The target is an NAD-binding protein from Halobellus, possibly just one domain of it.

Target sequence: MIDAHVLVFGGGQVGRRLAEDLIKDGGDGVTVGFLDGDEAAVERAIGAGVRAAQAPVSDADSTVVAATARADRAYLASGSDSTNLLLAQRIRLSEADIETVVVINDPRNREAFEALGVETVCLAAILSDGIREQVSEGLTAAPGRSGGEGDARSTQDRSPDRRDC

Starting binder sequence: SSSSSSSEEADRKIEEMLEIARLKKEKFLKSNPNLSSSDKEEALRELVRKNEKIWGPTYRLVFGDDDEEMKEFMKKFREIFKL

Modelled complex:
Amino acid sequence: MIDAHVLVFGGGQVGRRLAEDLIKDGGDGVTVGFLDGDEAAVERAIGAGVRAAQAPVSDADSTVVAATARADRAYLASGSDSTNLLLAQRIRLSEADIETVVVINDPRNREAFEALGVETVCLAAILSDGIREQVSEGLTAAPGRSGGEGDARSTQDRSPDRRDC
Amino acid sequence: SSSSSSSEEADRKIEEMLEIARLKKEKFLKSNPNLSSSDKEEALRELVRKNEKIWGPTYRLVFGDDDEEMKEFMKKFREIFKL
């Protein structure tokens, strides 16, 4: 049983990295939990101060749903879109006001997640946006082109979150 | 736990999908105790339409494009809402 303010479910080494980064970015008193089946990822997370446990992430596991009852935020990062979708639905049914973000592994499944209305992160879009930003060379990393109001010379399509799956 | 067969995992996911549907109906009815019978029926039909947009694709993630199994699942799903 993991008891933490912020929870990461699944994702292997990617989920581990996320959990470690969340601890570094958190203030005093913020705890991060990580549940995953990859033993090496779990052990490394524990070494970085994450409350981690080795177990498969499963939509039938009441431990995942129970852990979210005490959390402020959950990140569903398993490699199974059906597991992520079912867990997200279970969490949405709880009375807890928890912010949930879900990874989409296969872009063809985007419609189901959008119909549920949860916040999502599409892996394919992240990779594409990351490569495009690097190629664009200083065009967009900084908000300093700020002009603010829709301006600019090339404002379109610069925002990474405008590219959904 | 042991390596389970993909059939057992799929069956478990279907039962989870049906249980979530039951919980959604229950939550809706508790949140809307004052609807007239006709308003309640119409709202449940809309809830079913919303859930079909989620559950159909989710079913395909688990079972693929087997139309006969999909029809049987949707029949069970609709029976939860008595439609």

Every verdict on binding rests on predicted structures, so structures and outcomes alike are computed rather than measured.

Round 1 applies Ile20Ser/Leu61Ser to the starting minibinder, the initial template, and gives a large loss in predicted affinity. In the template, Ile20 on the binder's first helix rests against target Gln89 and Leu93, while Leu61 on the second helix lies against target Asp81, Ser82 and Asn109. The variant cannot be placed on the target with confidence. Serine is small and polar, so the pair probably removes nonpolar surface that both helices need, though neither substitution can be blamed alone. The template stays.

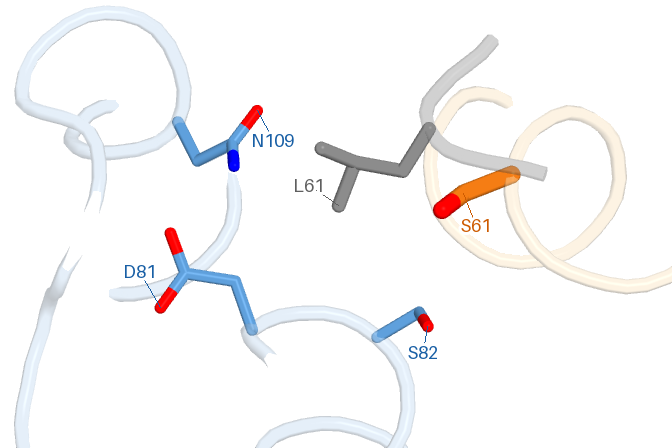
Leu61Ser near target Asp81, Ser82 and Asn109, with the old side chain in gray, the new one in orange and target residues in blue. The close-ups each come from a single predicted structure, whose polar contacts are dashed; the text goes by what most predictions agree on, which may be fewer bonds.

Round 2 introduces Leu61Tyr, and the computed verdict is stabilizing for binding. The tyrosine only grazes target Asp81, Ser82 and Asn109, which the leucine lay firmly against. Elsewhere, binder Ile54 gains contact with target Leu85, binder Arg60 comes near the like-charged target Arg108, and the salt bridge from binder Arg12 to target Asp59 disappears. An aromatic ring with a hydroxyl may suit this polar patch, but the contacts do not clearly explain the gain. Leu61Tyr becomes part of the template.

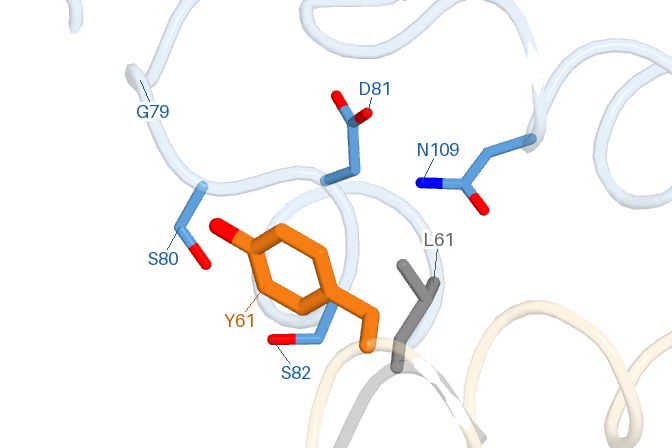
Leu61Tyr with target Gly79, Ser80, Asp81, Ser82 and Asn109.

Round 3 compares Lys24Arg with the updated template, and predicted binding is worse. Lys24, on the first helix, hydrogen-bonds to target Gln89 and leans against target Leu93, and arginine does both as well. With charge and contacts preserved, the cause is not evident, although the broad guanidinium group may fit less easily than lysine's slim tip. Lys24 is kept.

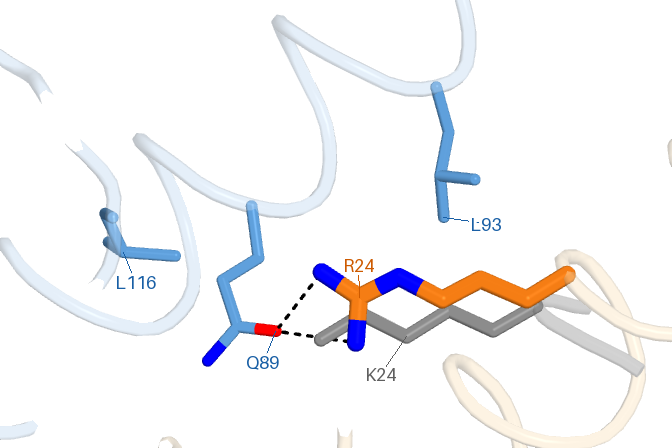
Lys24Arg with target Gln89, Leu93 and Leu116.

In round 4, Glu16Leu is predicted to be detrimental to binding. Glu16, on the first helix, forms a salt bridge with target Arg90, hydrogen-bonds to the backbone of target Ala60 and touches target Asp59 and Leu86. Leucine fits against target Ser58, Ala60, Leu86 and Arg90 but can make neither polar interaction. Binder Ile20 and Leu23 gain contacts with target Leu93 and Arg90, respectively, without making up the difference. A purely nonpolar side chain seems a poor match for this partly polar site, and the template is unchanged.

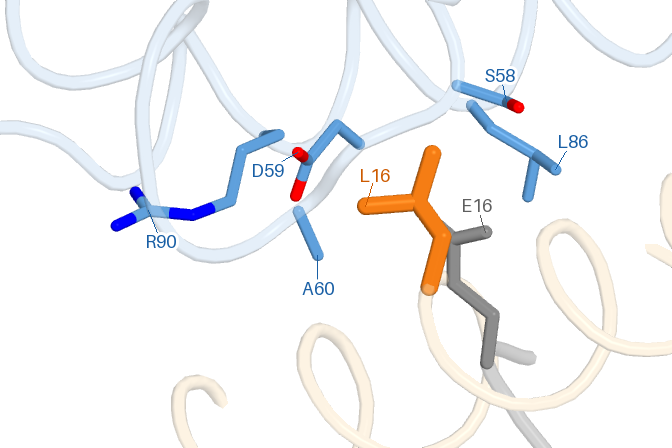
Glu16Leu with target Ser58, Asp59, Ala60, Leu86 and Arg90.

Round 5 tests Lys13Arg/Lys50Ala, which lowers predicted affinity. Lys13, on the first helix, hydrogen-bonds to target Ser82 and Thr83 and lies along Ser82 and Leu86, whereas arginine merely brushes Ser82. On the second helix, Lys50 has only a faint contact with target Ala115, and alanine has no consistent contact. The lost hydrogen bonds at position 13 are the likelier cause, but this variant does not separate the two substitutions. Neither is carried forward.

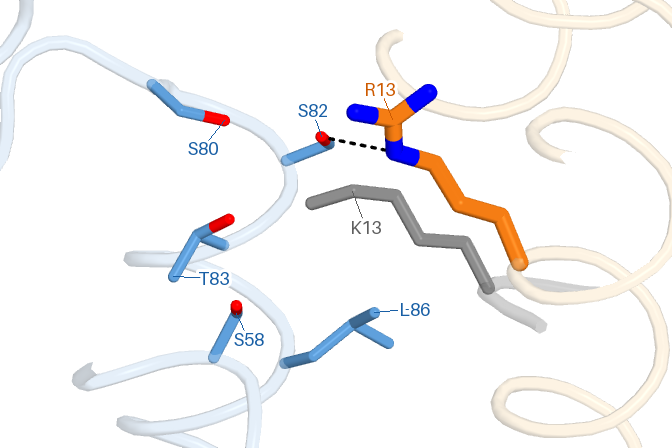
Lys13Arg with target Ser58, Ser80, Ser82, Thr83 and Leu86.

Round 6 combines Leu23Ile/Tyr61Lys, and the computed verdict is strongly destabilizing for binding. Position 23, on the first helix, contacts target Leu93 as either leucine or isoleucine. Lysine at position 61 settles against target Ser82, where tyrosine lightly touched Asp81, Ser82 and Asn109. These modest differences do not account for so large a drop. The β-branched isoleucine is somewhat less comfortable in a helix, and the lysine trades a ring for a flexible charged chain, so either could contribute. The template stays.

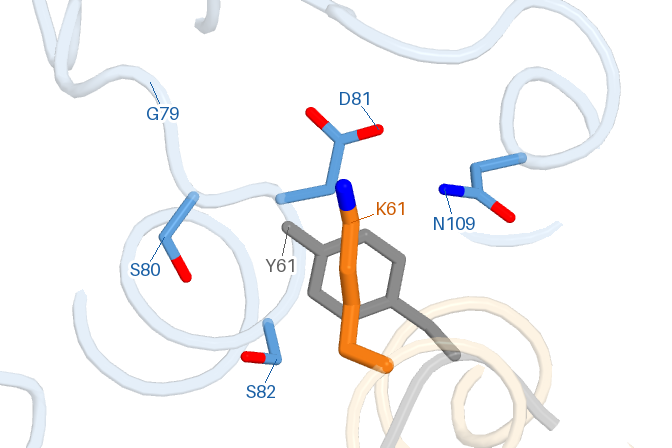
Tyr61Lys with target Gly79, Ser80, Asp81, Ser82 and Asn109.

Round 7 sets Lys53Asp against the template, and predicted binding is far worse. Position 53, on the second helix, makes only glancing contact with target Ala112 before and after, so direct contacts offer no explanation. The substitution reverses a charge and brings in a residue that forms helices poorly, right beside the binder's interface residues Ile54 and Trp55. Either effect could matter. Lys53 is retained.

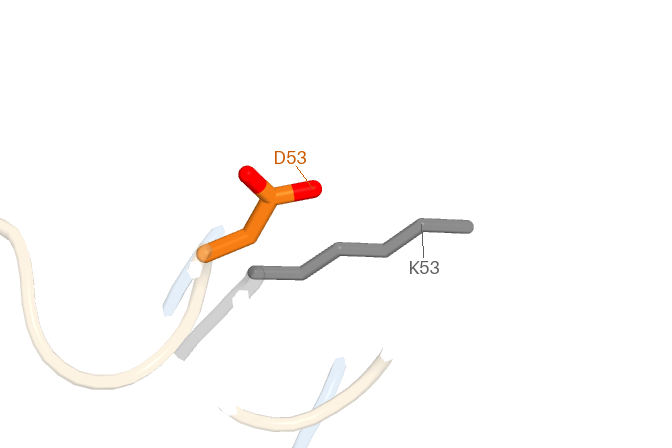
Lys53Asp, with no target residue close enough to be drawn.

In round 8, Lys13Gly/Trp55Leu is predicted to be highly detrimental to binding. The template's Lys13 bonds to target Ser82 and Thr83, and Trp55 on the second helix lies against target Leu86 and Gln89. The variant has no reliable bound arrangement, so its contacts cannot be read. Glycine removes the hydrogen-bonding side chain and tends to loosen a helix, while leucine offers much less surface than tryptophan. Their shares of the loss are unknown, and both are discarded.

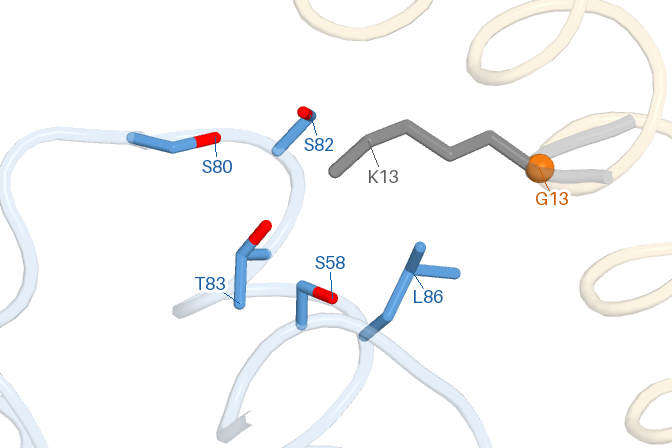
Lys13Gly, with the variant laid onto the earlier design's pose, near target Ser58, Ser80, Ser82, Thr83 and Leu86.

Round 9 tests Lys50Arg, which leaves predicted affinity about level. Lysine only skims target Ala115, while arginine reaches its backbone and forms a hydrogen bond. Such a bond at the edge of an interface competes with water and restrains a flexible side chain, which may be why it brings no clear benefit. The template keeps Lys50.

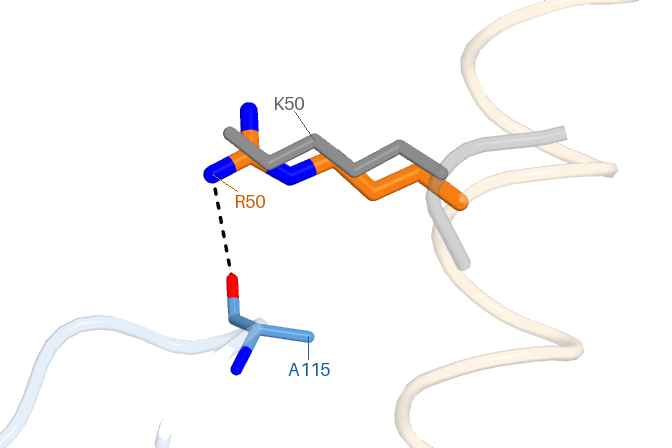
Lys50Arg with target Ala115.

Round 10 introduces Ser37Lys/Lys40Leu, and the computed verdict is stabilizing for binding. Both positions lie early in the second helix, and neither contacts the target consistently before or after, so the interface does not explain the gain. Lysine favors a helix more than serine does, and leucine might improve the binder's internal packing, making an indirect effect plausible. Neither substitution can be credited alone, and both join Leu61Tyr in the template.

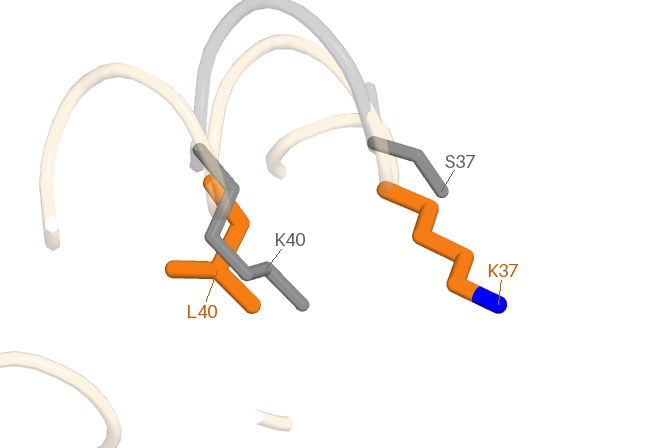
Ser37Lys/Lys40Leu, with no target residue close enough to be drawn.

Round 11 compares Pro57Leu with this new template, and predicted binding is far worse. Pro57, in the second helix, nestles among target Asp81, Leu85, Asn109, Ala112 and Phe113. Leucine reaches only target Glu111 and Ala112, and the binder sits differently. Binder Lys53 gains a salt bridge with target Glu111 and binder Lys27 bonds to the backbone of target Arg92, but binder Lys13 loses its hydrogen bond to target Thr83 and its close fit against Ser82 and Leu86. The compact proline ring appears to fill a hollow that leucine cannot, and it may also shape the helix locally. Pro57 stays.

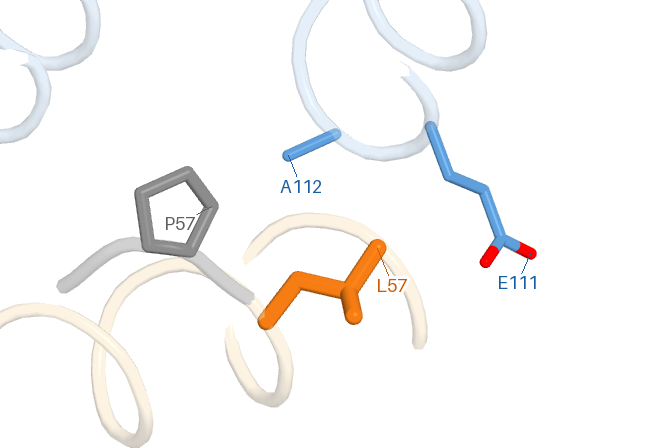
Pro57Leu, with the old binder laid onto the new pose, near target Glu111 and Ala112.

In round 12, Tyr61Val is predicted to be detrimental to binding. Tyrosine in the current template rests on target Ser82, while valine touches Asp81, Ser82, Leu85 and Asn109. Binder Met17, Leu23 and Thr58 also gain contacts, with target Leu86, Arg90 and Leu85, respectively. However, binder Lys13 no longer lies against target Ser82 and Leu86, and binder Lys24 loses its hydrogen bond to target Gln89. As with leucine at position 61, broader local contact goes with a poorer prediction, suggesting that tyrosine helps through how the whole binder is seated. Tyr61 is kept.

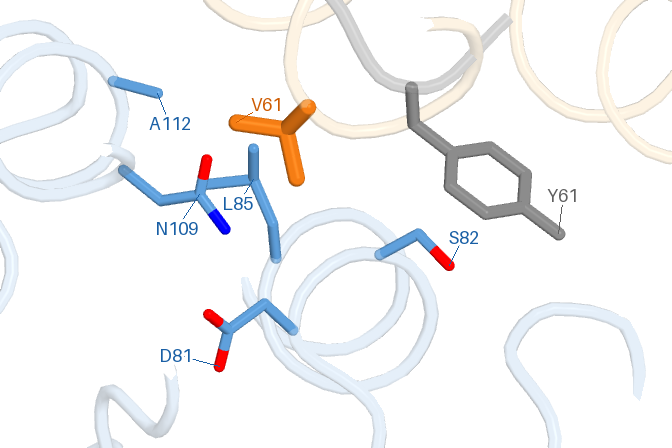
Tyr61Val, with the old binder laid onto the new pose, near target Asp81, Ser82, Leu85, Asn109 and Ala112.

Round 13 tests Glu16Gln, and predicted affinity is roughly unchanged. Glutamine keeps the contact with target Leu86 but gives up glutamate's salt bridge with target Arg90 and its contact with target Ala60. Binder Thr58 also loses contact with target Ser82. The salt bridge therefore seems dispensable. Taken with the loss for leucine in round 4, this suggests that polarity matters more than charge at position 16. The template keeps Glu16.

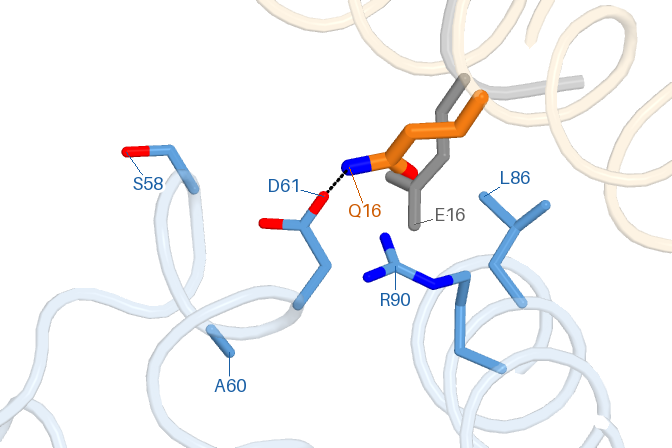
Glu16Gln with target Ser58, Ala60, Asp61, Leu86 and Arg90.

Round 14 introduces Lys13Met, and the computed verdict is destabilizing for binding. Methionine, similar in length to lysine, lies against target Ser82, Thr83 and Leu86 but lacks the amino group that bonded to Ser82 and Thr83. Binder Pro57 loses contact with target Asp81, while binder Leu23 gains one with target Arg90 and binder Lys27 bonds to the backbone of target Arg92. This single substitution suggests that shape is not enough and that the hydrogen bonds contribute, in agreement with the arginine and glycine variants. Lys13 stays.

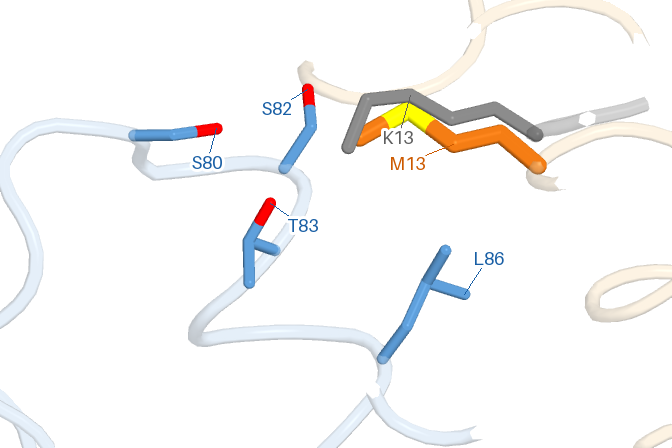
Lys13Met with target Ser80, Ser82, Thr83 and Leu86.

Round 15 sets Arg60Lys against the template, and predicted binding is worse. Arg60, on the second helix, hydrogen-bonds to target Asn109. Lysine loses that bond and puts its positive charge near target Arg108, and a new contact between binder Thr58 and target Leu86 does not compensate. Arginine's longer reach and additional hydrogen-bond donors probably let it engage Asn109 where lysine cannot. Arg60 is retained.

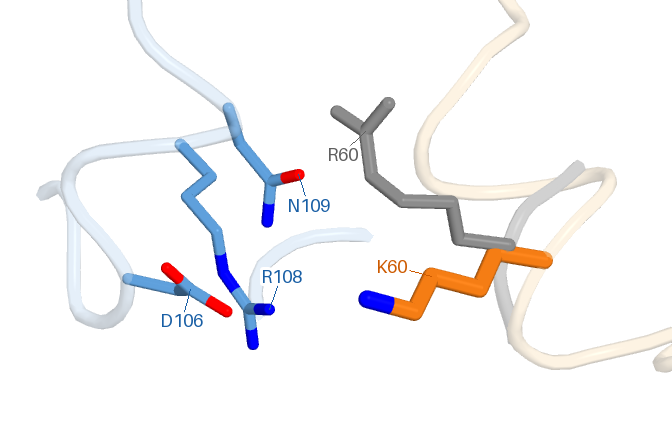
Arg60Lys with target Asp106, Arg108 and Asn109.

The best design overall is the round 10 template, which carries Ser37Lys/Lys40Leu/Leu61Tyr. It is predicted to bind far better than the starting design, and its interface is modelled with confidence.

Final binder sequence: SSSSSSSEEADRKIEEMLEIARLKKEKFLKSNPNLSKSDLEEALRELVRKNEKIWGPTYRYVFGDDDEEMKEFMKKFREIFKL

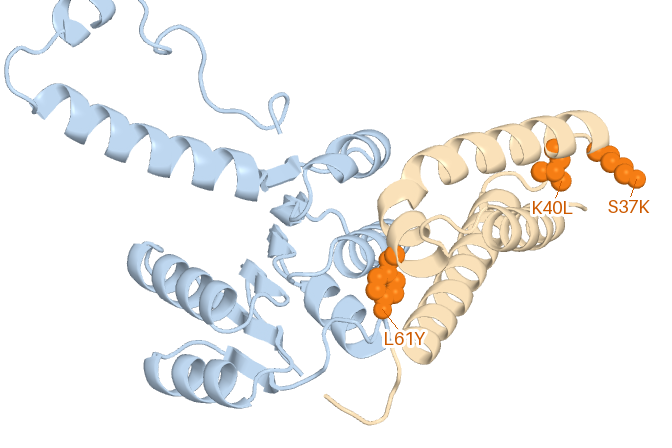
The whole final complex, with the target in pale blue, the binder in pale orange and the side chains that differ from the start as orange spheres.

For this target, the predictions favor two binder helices that present nonpolar side chains to the helical surface around target Leu85, Leu86, Gln89, Leu93 and Ala112 to Leu116. Binder Ile20, Leu23, Ile54 and Trp55 supply much of that surface, although none was substituted alone. Position 57 favors compact proline over leucine in the hollow by target Leu85, Ala112 and Phe113. Position 61 favors tyrosine over leucine or valine beside target Ser82, where binder Thr58 also rests.

Around this core, the predictions favor particular polar side chains on the binder: lysine at 13 for target Ser82 and Thr83, lysine at 24 for target Gln89, arginine at 60 for target Asn109, and glutamate or glutamine at 16 near target Leu86 and Arg90. Position 50 accepts lysine or arginine, and the Lys37/Leu40 pair helps from outside the interface. The predictions argue against nonpolar replacements at 13 or 16, aspartate at 53, shrinking several interface side chains at once, and treating lysine and arginine as interchangeable at 24 or 60. Extra contacts alone are a poor guide, since several variants gain them and are still predicted to bind less well.